# Designing a three-helix minibinder against a *Pseudomonas* CENP-J C-terminal domain-containing protein

One loop valine of the target lies at the centre of this site, touched by three side chains from the same binder helix. Around it are a greasy patch of strand residues, a proline on one flank, and a serine-aspartate pair at the far end. The target is the centromere protein J C-terminal domain-containing protein from *Pseudomonas*. Structures and outcomes here are all computed; nothing has been measured at the bench.

Target sequence: MGVAKNPDGSISLSDGSLVNPGQTAVTRPDGIIQHVDGRVEHPDGRIVWPDDTVEYPDGRIVWADGTEQLADGSIKYPDGLAYDAQGNLQEL

Starting binder, 65 residues: PEELIKKRKEVLEEVKRKATSKDVIEAAENFFKEFEKIAKKSSRAMAEKIYKQNKNILLNMLKNQ

The two are predicted to dock like this:
Amino acid sequence: MGVAKNPDGSISLSDGSLVNPGQTAVTRPDGIIQHVDGRVEHPDGRIVWPDDTVEYPDGRIVWADGTEQLADGSIKYPDGLAYDAQGNLQEL
Amino acid sequence: PEELIKKRKEVLEEVKRKATSKDVIEAAENFFKEFEKIAKKSSRAMAEKIYKQNKNILLNMLKNQ
């Protein structure tokens, strides 16, 4: 079993991995997608960036330092300070 | 970023020497072109992380031809 270029332009590798037609990403047999820019898409919908920023399918973003932005735009910092979507400081 | 681009080019050349499939060579060349664009716009630390992932992608393509 070898490398095959499919009619849609994708490339099938011998382990079952698939290079997309644009040749910017590889989908592995377990469903993980590795992109040329270093982001990794997981089957559960998470996107993990090379700096360890994680984007969740619900729109939440968590940075490596622990900063979290919720889908509504509000932000929580690792020191406990939080701001709503309009940038106003929140009390916890 | 020039040092990382040079290192990545060396990986591309290894793939081109060892690959038997022109489709693998084509994909490896395109992944290098995209890496070069990204590395020029990235911090050194970010470009190094992307380099390691991109290198692994290429070597896996070679392994799985």
């Amino acid at each position: 079993m070898g490398v095959a270029k499919n009619p849609d332009g994708s490339i099938s590798l011998s382990d079952g991995s698939l290079v997309n037609p644009g040749q910017t990403a590889v989908t592995r047999p377990d469903g993980i997608i590795q992109h040329v820019d270093g982001r990794v898409e997981h089957p559960d919908g998470r996107i993990v960036w090379p700096d360890d920023t994680v984007e969740y399918p619900d729109g939440r973003i968590v940075w490596a330092d622990g900063t979290e932005q919720l889908a509504d735009g509000s932000i929580k910092y690792p020191d406990g300070l939080a701001y709503d979507a309009q940038g106003n400081l929140q009390e916890l | 970023p020039e040092e990382l681009i040079k290192k990545r080019k060396e990986v591309l050349e290894e793939v081109k020497r060892k690959a038997t499939s022109k489709d693998v060579i084509e994909a490896a060349e395109n992944f290098f072109k995209e890496f070069e664009k990204i590395a020029k716009k990235s911090s050194r630390a970010m470009a190094e992380k992307i380099y390691k992932q991109n290198k692994n992608i290429l070597l896996n393509m070679l392994k799985n031809q």

The central valine is the target's Val36. On the binder's helix 2, Phe31, Glu34 and Ile38 all touch it, and Phe31 also reaches the target's Val19, Gln23, Thr24, Ala25 and Val26. Earlier on that helix, Asp23 lies against the target's Lys5 and Ile11, while Glu26 forms a salt bridge with Lys5 and a hydrogen bond to Gln23. Helix 3 covers the target's Pro50 with Met46, Lys49 and Ile50, then runs past Gly38 and Gln34 to Asn64, which bonds to Ser14 and Asp15.

## E26M, K49Y and N64R

This variant, with replacements on helices 2 and 3, is predicted to destabilize the complex severely, so the starting design remains the running best. The model gives no pose it trusts, leaving the new contacts unknown. At risk are Glu26's salt bridge with the target's Lys5, Lys49's contact with Pro50, and Asn64's hydrogen bonds to Ser14 and Asp15. Methionine cannot replace the lost charge pairing, which probably contributes.

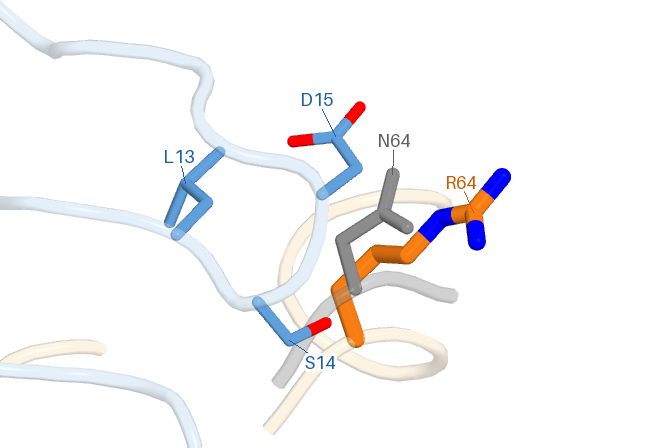
Close-up of N64R near the target's Leu13, Ser14 and Asp15, with the old side chain in gray, the new one in orange and the target's residues in blue. Dashes in these pictures mark polar contacts in a single prediction; only those that persist from model to model count as bonds in the text.

## E34A, N54R and I57L

By the model, this variant is much less likely to bind, and the running best stands. In that design, helix 2's Glu34 rests on the target's Val36, helix 3's Asn54 only grazes the same valine, and Ile57 covers Gln34. No reliable pose shows what replaces these contacts. Alanine's shorter side chain probably gives Val36 less cover, but the three effects cannot be separated.

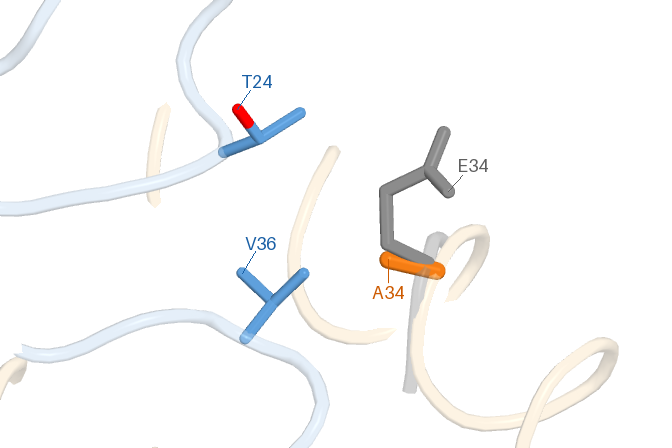
Close-up of E34A near the target's Thr24 and Val36, with the variant laid onto the earlier design's pose.

## A27S, N64Y and Q65Y

A large loss of affinity is expected here, and nothing is carried forward. The binder's Ala27 and Gln65 make only slight contacts, with the target's Ile11 and Gln23 and with Val3 and Ser14 respectively. Asn64 does far more, hydrogen-bonding to Ser14 and Asp15. The modelled complex is too uncertain to read new contacts; a bulky tyrosine may fit poorly where the small, polar Asn64 sat.

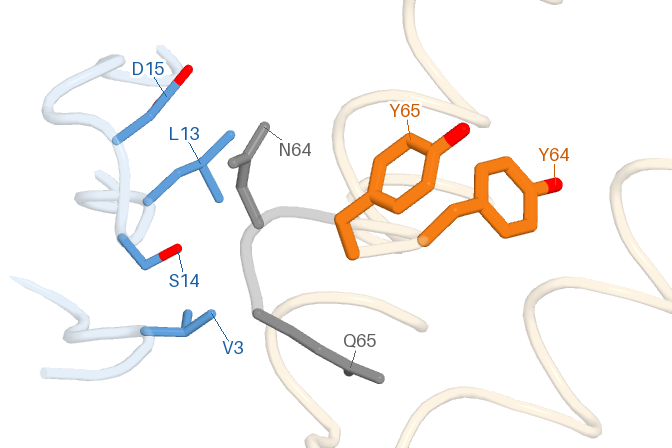
Close-up of N64Y and Q65Y near the target's Val3, Leu13, Ser14 and Asp15, with the variant laid onto the earlier design's pose.

## D23F, N54R and I57M

This variant is expected to reduce affinity, and the running best is kept. The binder also settles in a different predicted pose. Phe23 has no lasting contact with the target, whereas Asp23 had touched Lys5 and Ile11. Arg54 now hydrogen-bonds to the target's Gln69 and the backbone of Gly73, and Met57 rests on Ala85 instead of Gln34. Because the whole binder has moved, the result says little about any one side chain at the original site.

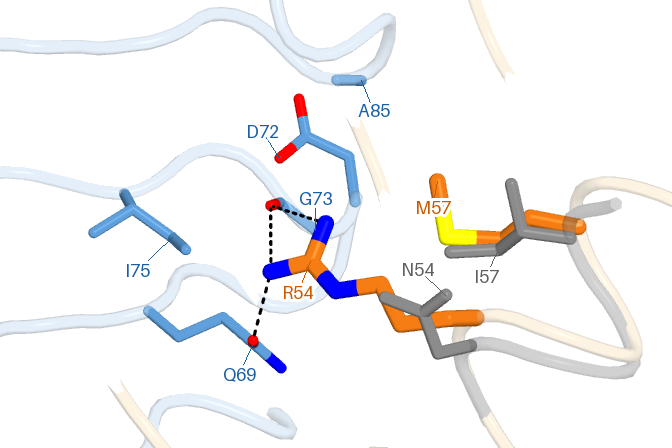
Close-up of I57M and N54R near the target's Gln69, Asp72, Gly73, Ile75 and Ala85, with the old binder laid onto the new pose.

## E26V, I50K and I57E

The model predicts a severe destabilization, and the running best does not change. Ile50 of helix 3 had covered the target's Asp37 and Pro50, and Ile57 had covered Gln34; Glu26 held Lys5 and Gln23. The variant's pose is too uncertain to show their replacements at work. Putting charge at two greasy helix 3 positions is a likely cost, although Lys50 could in principle have suited Asp37.

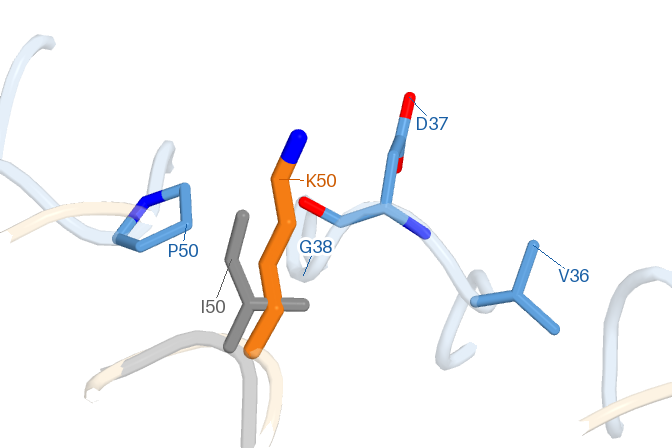
Close-up of I50K near the target's Val36, Asp37, Gly38 and Pro50, with the variant laid onto the earlier design's pose.

## A27V, M46Q and N60K

Predicted affinity is essentially unchanged, so the replacements are not carried forward. Val27 gains contact with the target's Val19, Gln46 keeps Met46's hold on Pro50 and Asp51, and Lys60 forms a salt bridge with Asp15. Elsewhere, the binder's Lys49 pairs with Asp52 and Asn54 bonds to Val36's backbone. Against this, Phe31 loses Val19 and Ala25, and Gln53 loses its bond to Gly38's backbone. Gains and losses may roughly cancel.

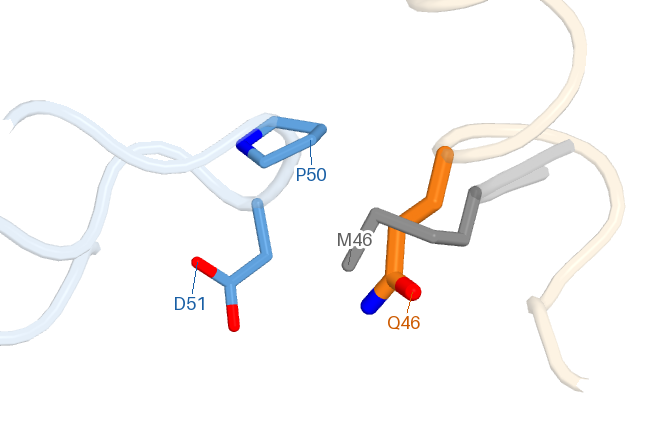
Close-up of M46Q near the target's Pro50 and Asp51.

## E26H, A27K and F31I

All three replacements are on helix 2, and the variant is much less likely to bind, by the model. The running best stays in place. Phe31 had been the broadest contact in the interface, touching six target residues from Val19 to Val36. No dependable pose remains to show what Ile31 touches. Isoleucine is greasy but lacks the flat aromatic ring, which may leave part of that surface uncovered.

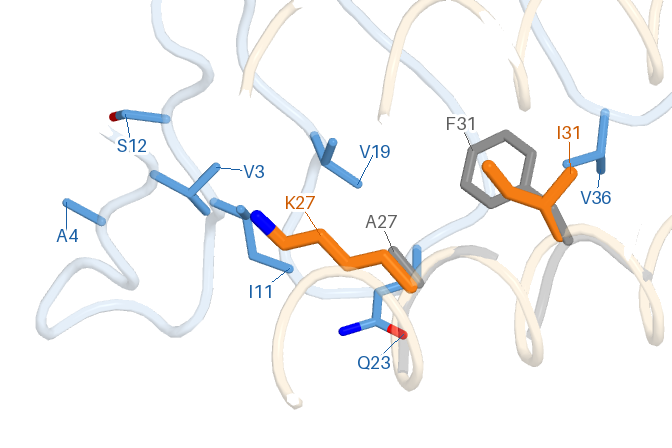
Close-up of F31I and A27K near the target's Val3, Ala4, Ile11, Ser12, Val19, Gln23 and Val36, with the variant laid onto the earlier design's pose.

## E26I, M46L and N64D

Affinity is expected to drop sharply, and the running best is retained. Glu26 had paired with the target's Lys5, Met46 had covered Pro50 and Asp51, and Asn64 had hydrogen-bonded to Ser14 and Asp15. Their replacements have no trustworthy modelled contacts. N64D sets a negative charge near the target's own Asp15, so repulsion is a plausible part of the loss.

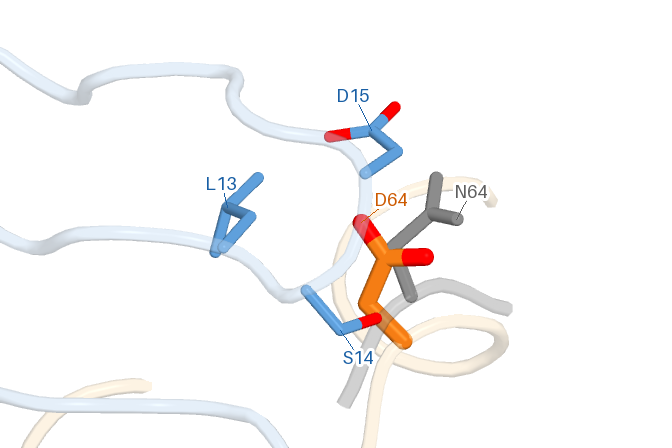
Close-up of N64D near the target's Leu13, Ser14 and Asp15.

## V24D, E26A and I50V

The model strongly disfavors this variant, which is predicted to destabilize the complex by a wide margin; the running best holds. Val24 had touched the target's Val3, Glu26 had bonded to Lys5 and Gln23, and Ile50 had covered Asp37 and Pro50. What follows them is unclear without a confident pose. A charged aspartate is probably a poor partner for the greasy Val3.

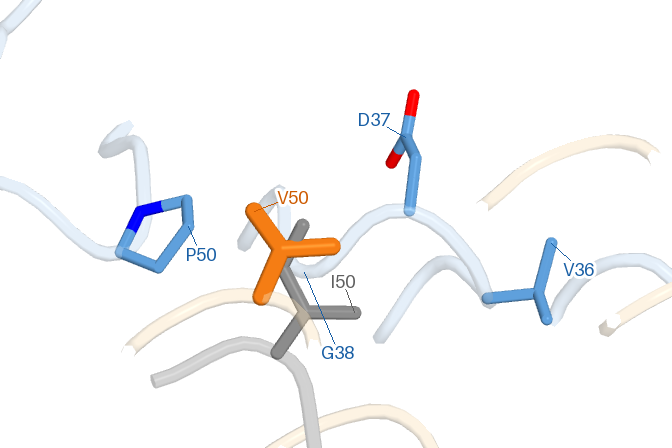
Close-up of I50V near the target's Val36, Asp37, Gly38 and Pro50.

## D23E, F31Y and Q53F

This variant is predicted to bind far less well, leaving the running best as it was. Asp23 had rested on the target's Lys5 and Ile11, Phe31 on the Val19-to-Val36 patch, and Gln53 had hydrogen-bonded to Gly38's backbone. The replacements cannot be placed with confidence. Tyrosine keeps the ring but adds a polar group, which may sit badly among the valines; Phe53 also gives up a hydrogen-bonding side chain.

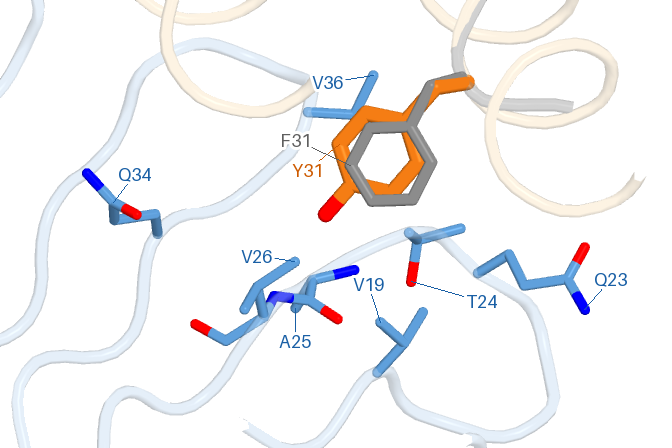
Close-up of F31Y near the target's Val19, Gln23, Thr24, Ala25, Val26, Gln34 and Val36.

## E26M, I38L and I50G

A plain reduction in affinity is expected, and the running best is not replaced. Here the pose can be read. Leu38 keeps Ile38's contacts with the target's Val36 and Asp37, but Met26 only grazes Lys5, Ile11 and Gln23, and Gly50 loses hold of Asp37 and Pro50. New contacts from the binder's Glu34 to Thr24, Lys49 to Asp52 and Gln53 to Gln34 do not make up the difference. Glycine has no side chain with which to cover the proline, a likely part of the cost.

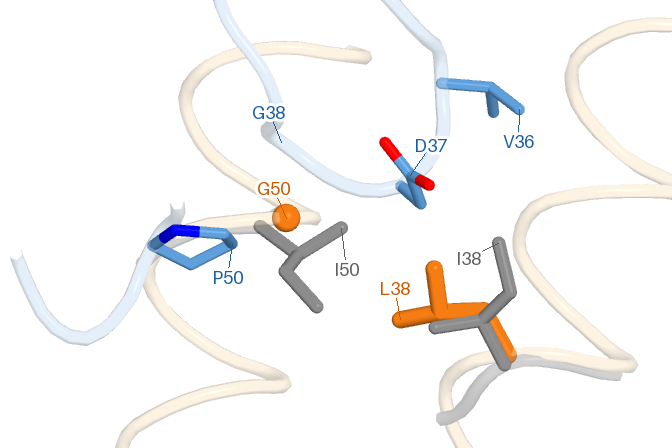
Close-up of I50G and I38L near the target's Val36, Asp37, Gly38 and Pro50.

## S21Y, D23W and I57N

By the model, this variant is far less likely to bind, and the running best persists. Ser21, in the loop before helix 2, had touched the target's Val3; Asp23 had touched Lys5 and Ile11; Ile57 had covered Gln34. The replacements' contacts are unresolved. Two large aromatic side chains so close together may simply be too bulky for this end of the site.

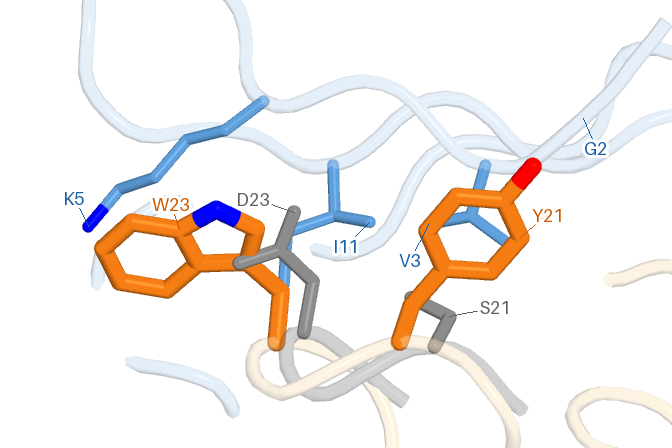
Close-up of D23W and S21Y near the target's Gly2, Val3, Lys5 and Ile11.

## D23M, A27H and N64D

A severe loss of predicted stability follows, with no change to the running best. Met23 is greasier than the aspartate that had rested on the target's Lys5 and Ile11, but no reliable pose shows whether it uses them. At the other end, Asp64 replaces an asparagine bonded to Ser14 and Asp15. Like charges at Asp64 and the target's Asp15 may again repel, and the effect of D23M cannot be isolated.

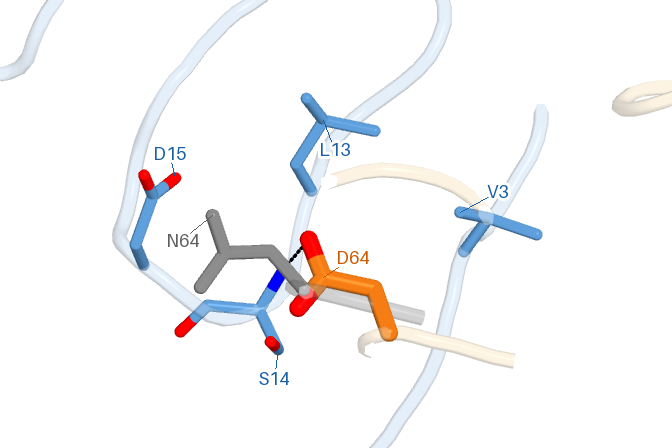
Close-up of N64D near the target's Val3, Leu13, Ser14 and Asp15.

## L4I, D23L and Q53M

This variant is expected to enhance affinity, so all three replacements are carried forward into a new running best. Leu23 touches the target's Val3 and Ala4 as well as the Lys5 and Ile11 already met by Asp23. Met53 gives up Gln53's hydrogen bond to Gly38's backbone but covers Gln34 alongside Gly38. Glu34 also reaches Thr24, and Asn54 bonds to Val36's backbone. Residue 4, on helix 1, has no steady target contact before or after. Greater greasy contact at position 23 probably helps, though the replacements were not tested separately.

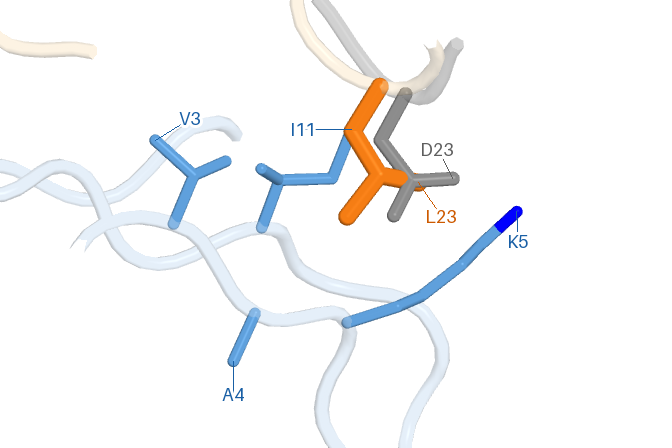
Close-up of D23L near the target's Val3, Ala4, Lys5 and Ile11.

## E34D, K49D and N54M

Measured against the new running best, this variant is predicted to destabilize the complex severely, and it is set aside. Glu34 had touched the target's Thr24 and Val36, Lys49 had rested on Pro50, and Asn54 had hydrogen-bonded to Val36's backbone. The replacements' contacts cannot be trusted. Methionine's side chain cannot form the hydrogen bond that Asn54 made, a probable loss.

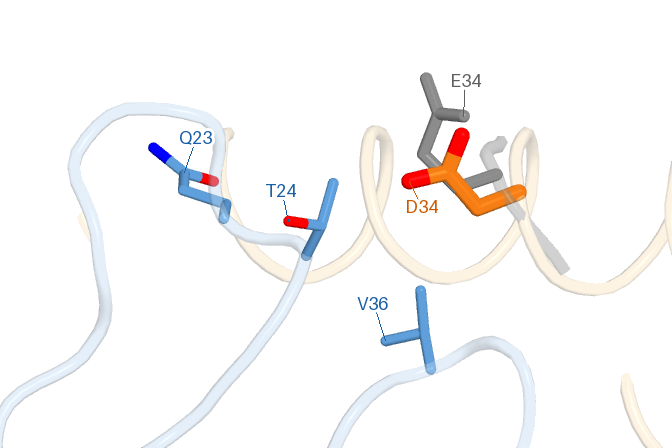
Close-up of E34D near the target's Gln23, Thr24 and Val36.

## K49N, M53S and Q65F

Affinity is expected to fall greatly, and the running best remains. Asn49 still touches the target's Pro50, but Ser53 keeps only Gly38 and loses Gln34, as its smaller side chain would suggest. Phe65 has no steady contact. The binder's Asn64 gains Leu13 and extra hydrogen bonds to Ser14, while Glu26 loses both Lys5 and Gln23. These mixed changes do not fully explain so large a drop.

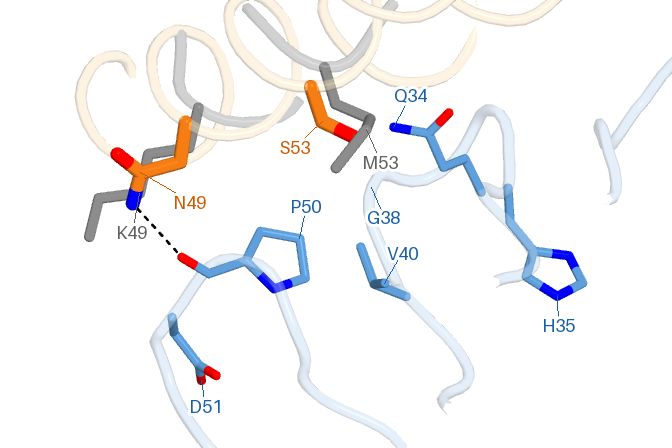
Close-up of M53S and K49N near the target's Gln34, His35, Gly38, Val40, Pro50 and Asp51.

## R8Q, R44P and N56Q

The model favors this variant, with a predicted gain in affinity, and all three replacements join the running best. On helix 3, Gln56 forms a hydrogen bond to the target's Gln34, which Asn56 had only grazed; its longer side chain may help. Residues 8 and 44 touch nothing steadily before or after. The gain comes even though Glu26 loses its contacts with the target's Gln23 and Glu34 loses Thr24, so the contacts account for it only in part.

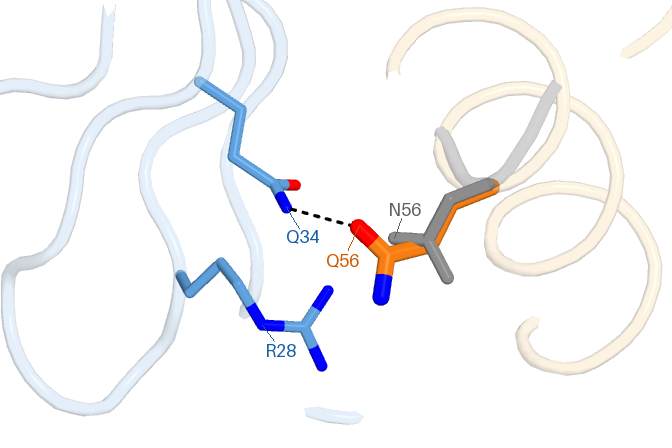
Close-up of N56Q near the target's Arg28 and Gln34.

## I4L, F31W and P44R

This variant is less likely to bind, by the model, and the running best is kept. Trp31 retains the target's Gln23, Thr24, Ala25, Val26 and Val36 but loses Val19. Residues 4 and 44 still lack steady contact. Elsewhere, Gln56 drops its hydrogen bond to Gln34 and Met61 leaves Leu13, while Glu34 regains Thr24. Tryptophan's larger ring system may fit this patch less well, but the other replacements cloud the comparison.

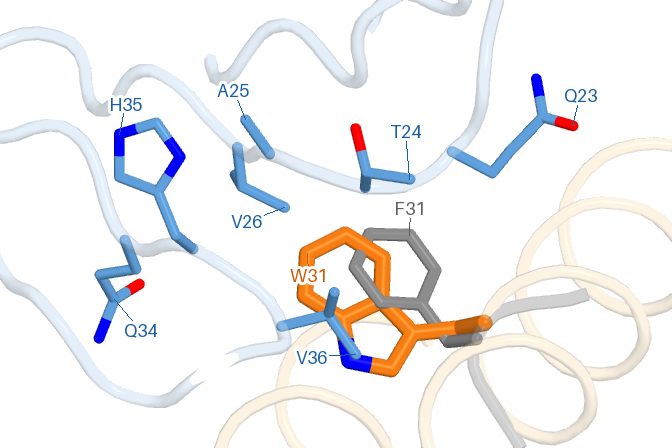
Close-up of F31W near the target's Gln23, Thr24, Ala25, Val26, Gln34, His35 and Val36.

## F31Y, F35L and N60D

A large loss of affinity is expected, and the running best is unchanged. Tyr31 gains a hydrogen bond to the backbone of the target's Val36 but loses Val19 and Val26. Leu35 touches Val36 more firmly than Phe35 did, and Asp60 forms a salt bridge with Arg28. Yet Met53 trades Gln34 for Pro50, Gln56 loses its bond to Gln34, and Met61 leaves Leu13. Tyrosine's added polarity is probably unwelcome in the greasy patch, even with its new bond.

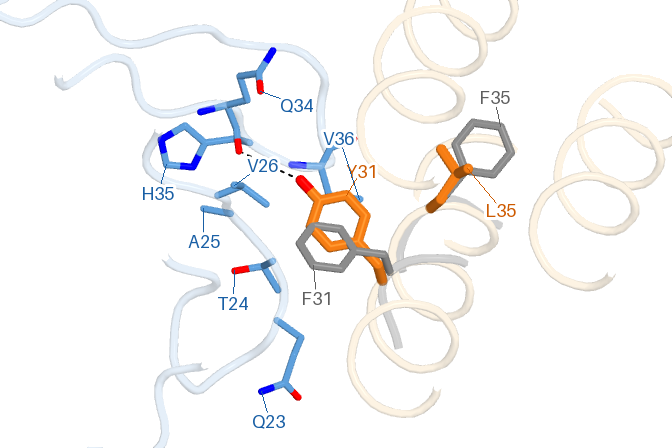
Close-up of F31Y and F35L near the target's Gln23, Thr24, Ala25, Val26, Gln34, His35 and Val36.

## The final design

The overall best is the running best that carries L4I, R8Q, D23L, R44P, Q53M and N56Q. It is predicted to bind far better than the starting design, with a confidently modelled interface.

Final sequence: PEEIIKKQKEVLEEVKRKATSKLVIEAAENFFKEFEKIAKKSSPAMAEKIYKMNKQILLNMLKNQ

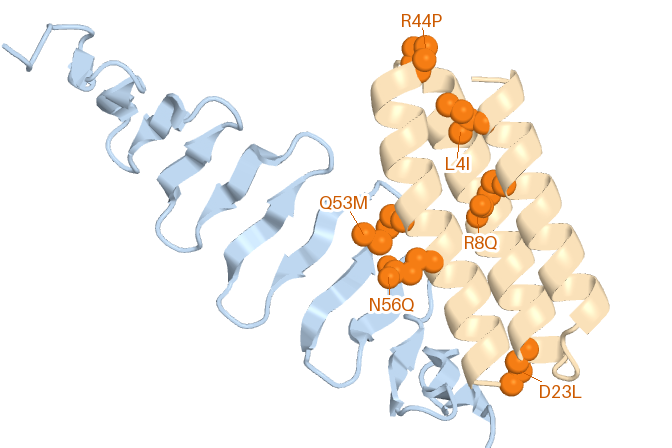
The whole final complex, with the target in pale blue, the binder in pale orange and the side chains that differ from the start as orange spheres.

## What this target wants from a binder

The predictions favor a greasy helix 2 face against the target's Val3-to-Ile11 and Val19-to-Val36 surfaces. Position 23 does best with leucine; phenylalanine, glutamate, tryptophan and methionine all appear in losing variants, so greasiness alone is not enough. Position 31 favors phenylalanine: isoleucine, tyrosine and tryptophan each accompany a loss.

On helix 3, isoleucine is the best-supported choice at positions 50 and 57, covering Pro50 and Gln34. Methionine at 53 arrives with a gain, and both phenylalanine and serine there with losses. Polar side chains still matter: Asn54 for Val36's backbone, Gln56 for Gln34, and Asn64 for Ser14 and Asp15. Arginine, tyrosine and aspartate at position 64 all fare badly in combination.

Glu34 and Lys49 are also best left alone on this evidence. Glu26 is less certain: every variant replacing it loses, yet the final design keeps none of its original contacts among its main ones. Position 46 tolerates glutamine in a variant that breaks even. What to avoid is charge at the greasy positions, added negative charge beside Asp15, and loss of side-chain cover over Pro50. Since every variant combines three replacements, these remain predicted preferences, not proven single-residue effects.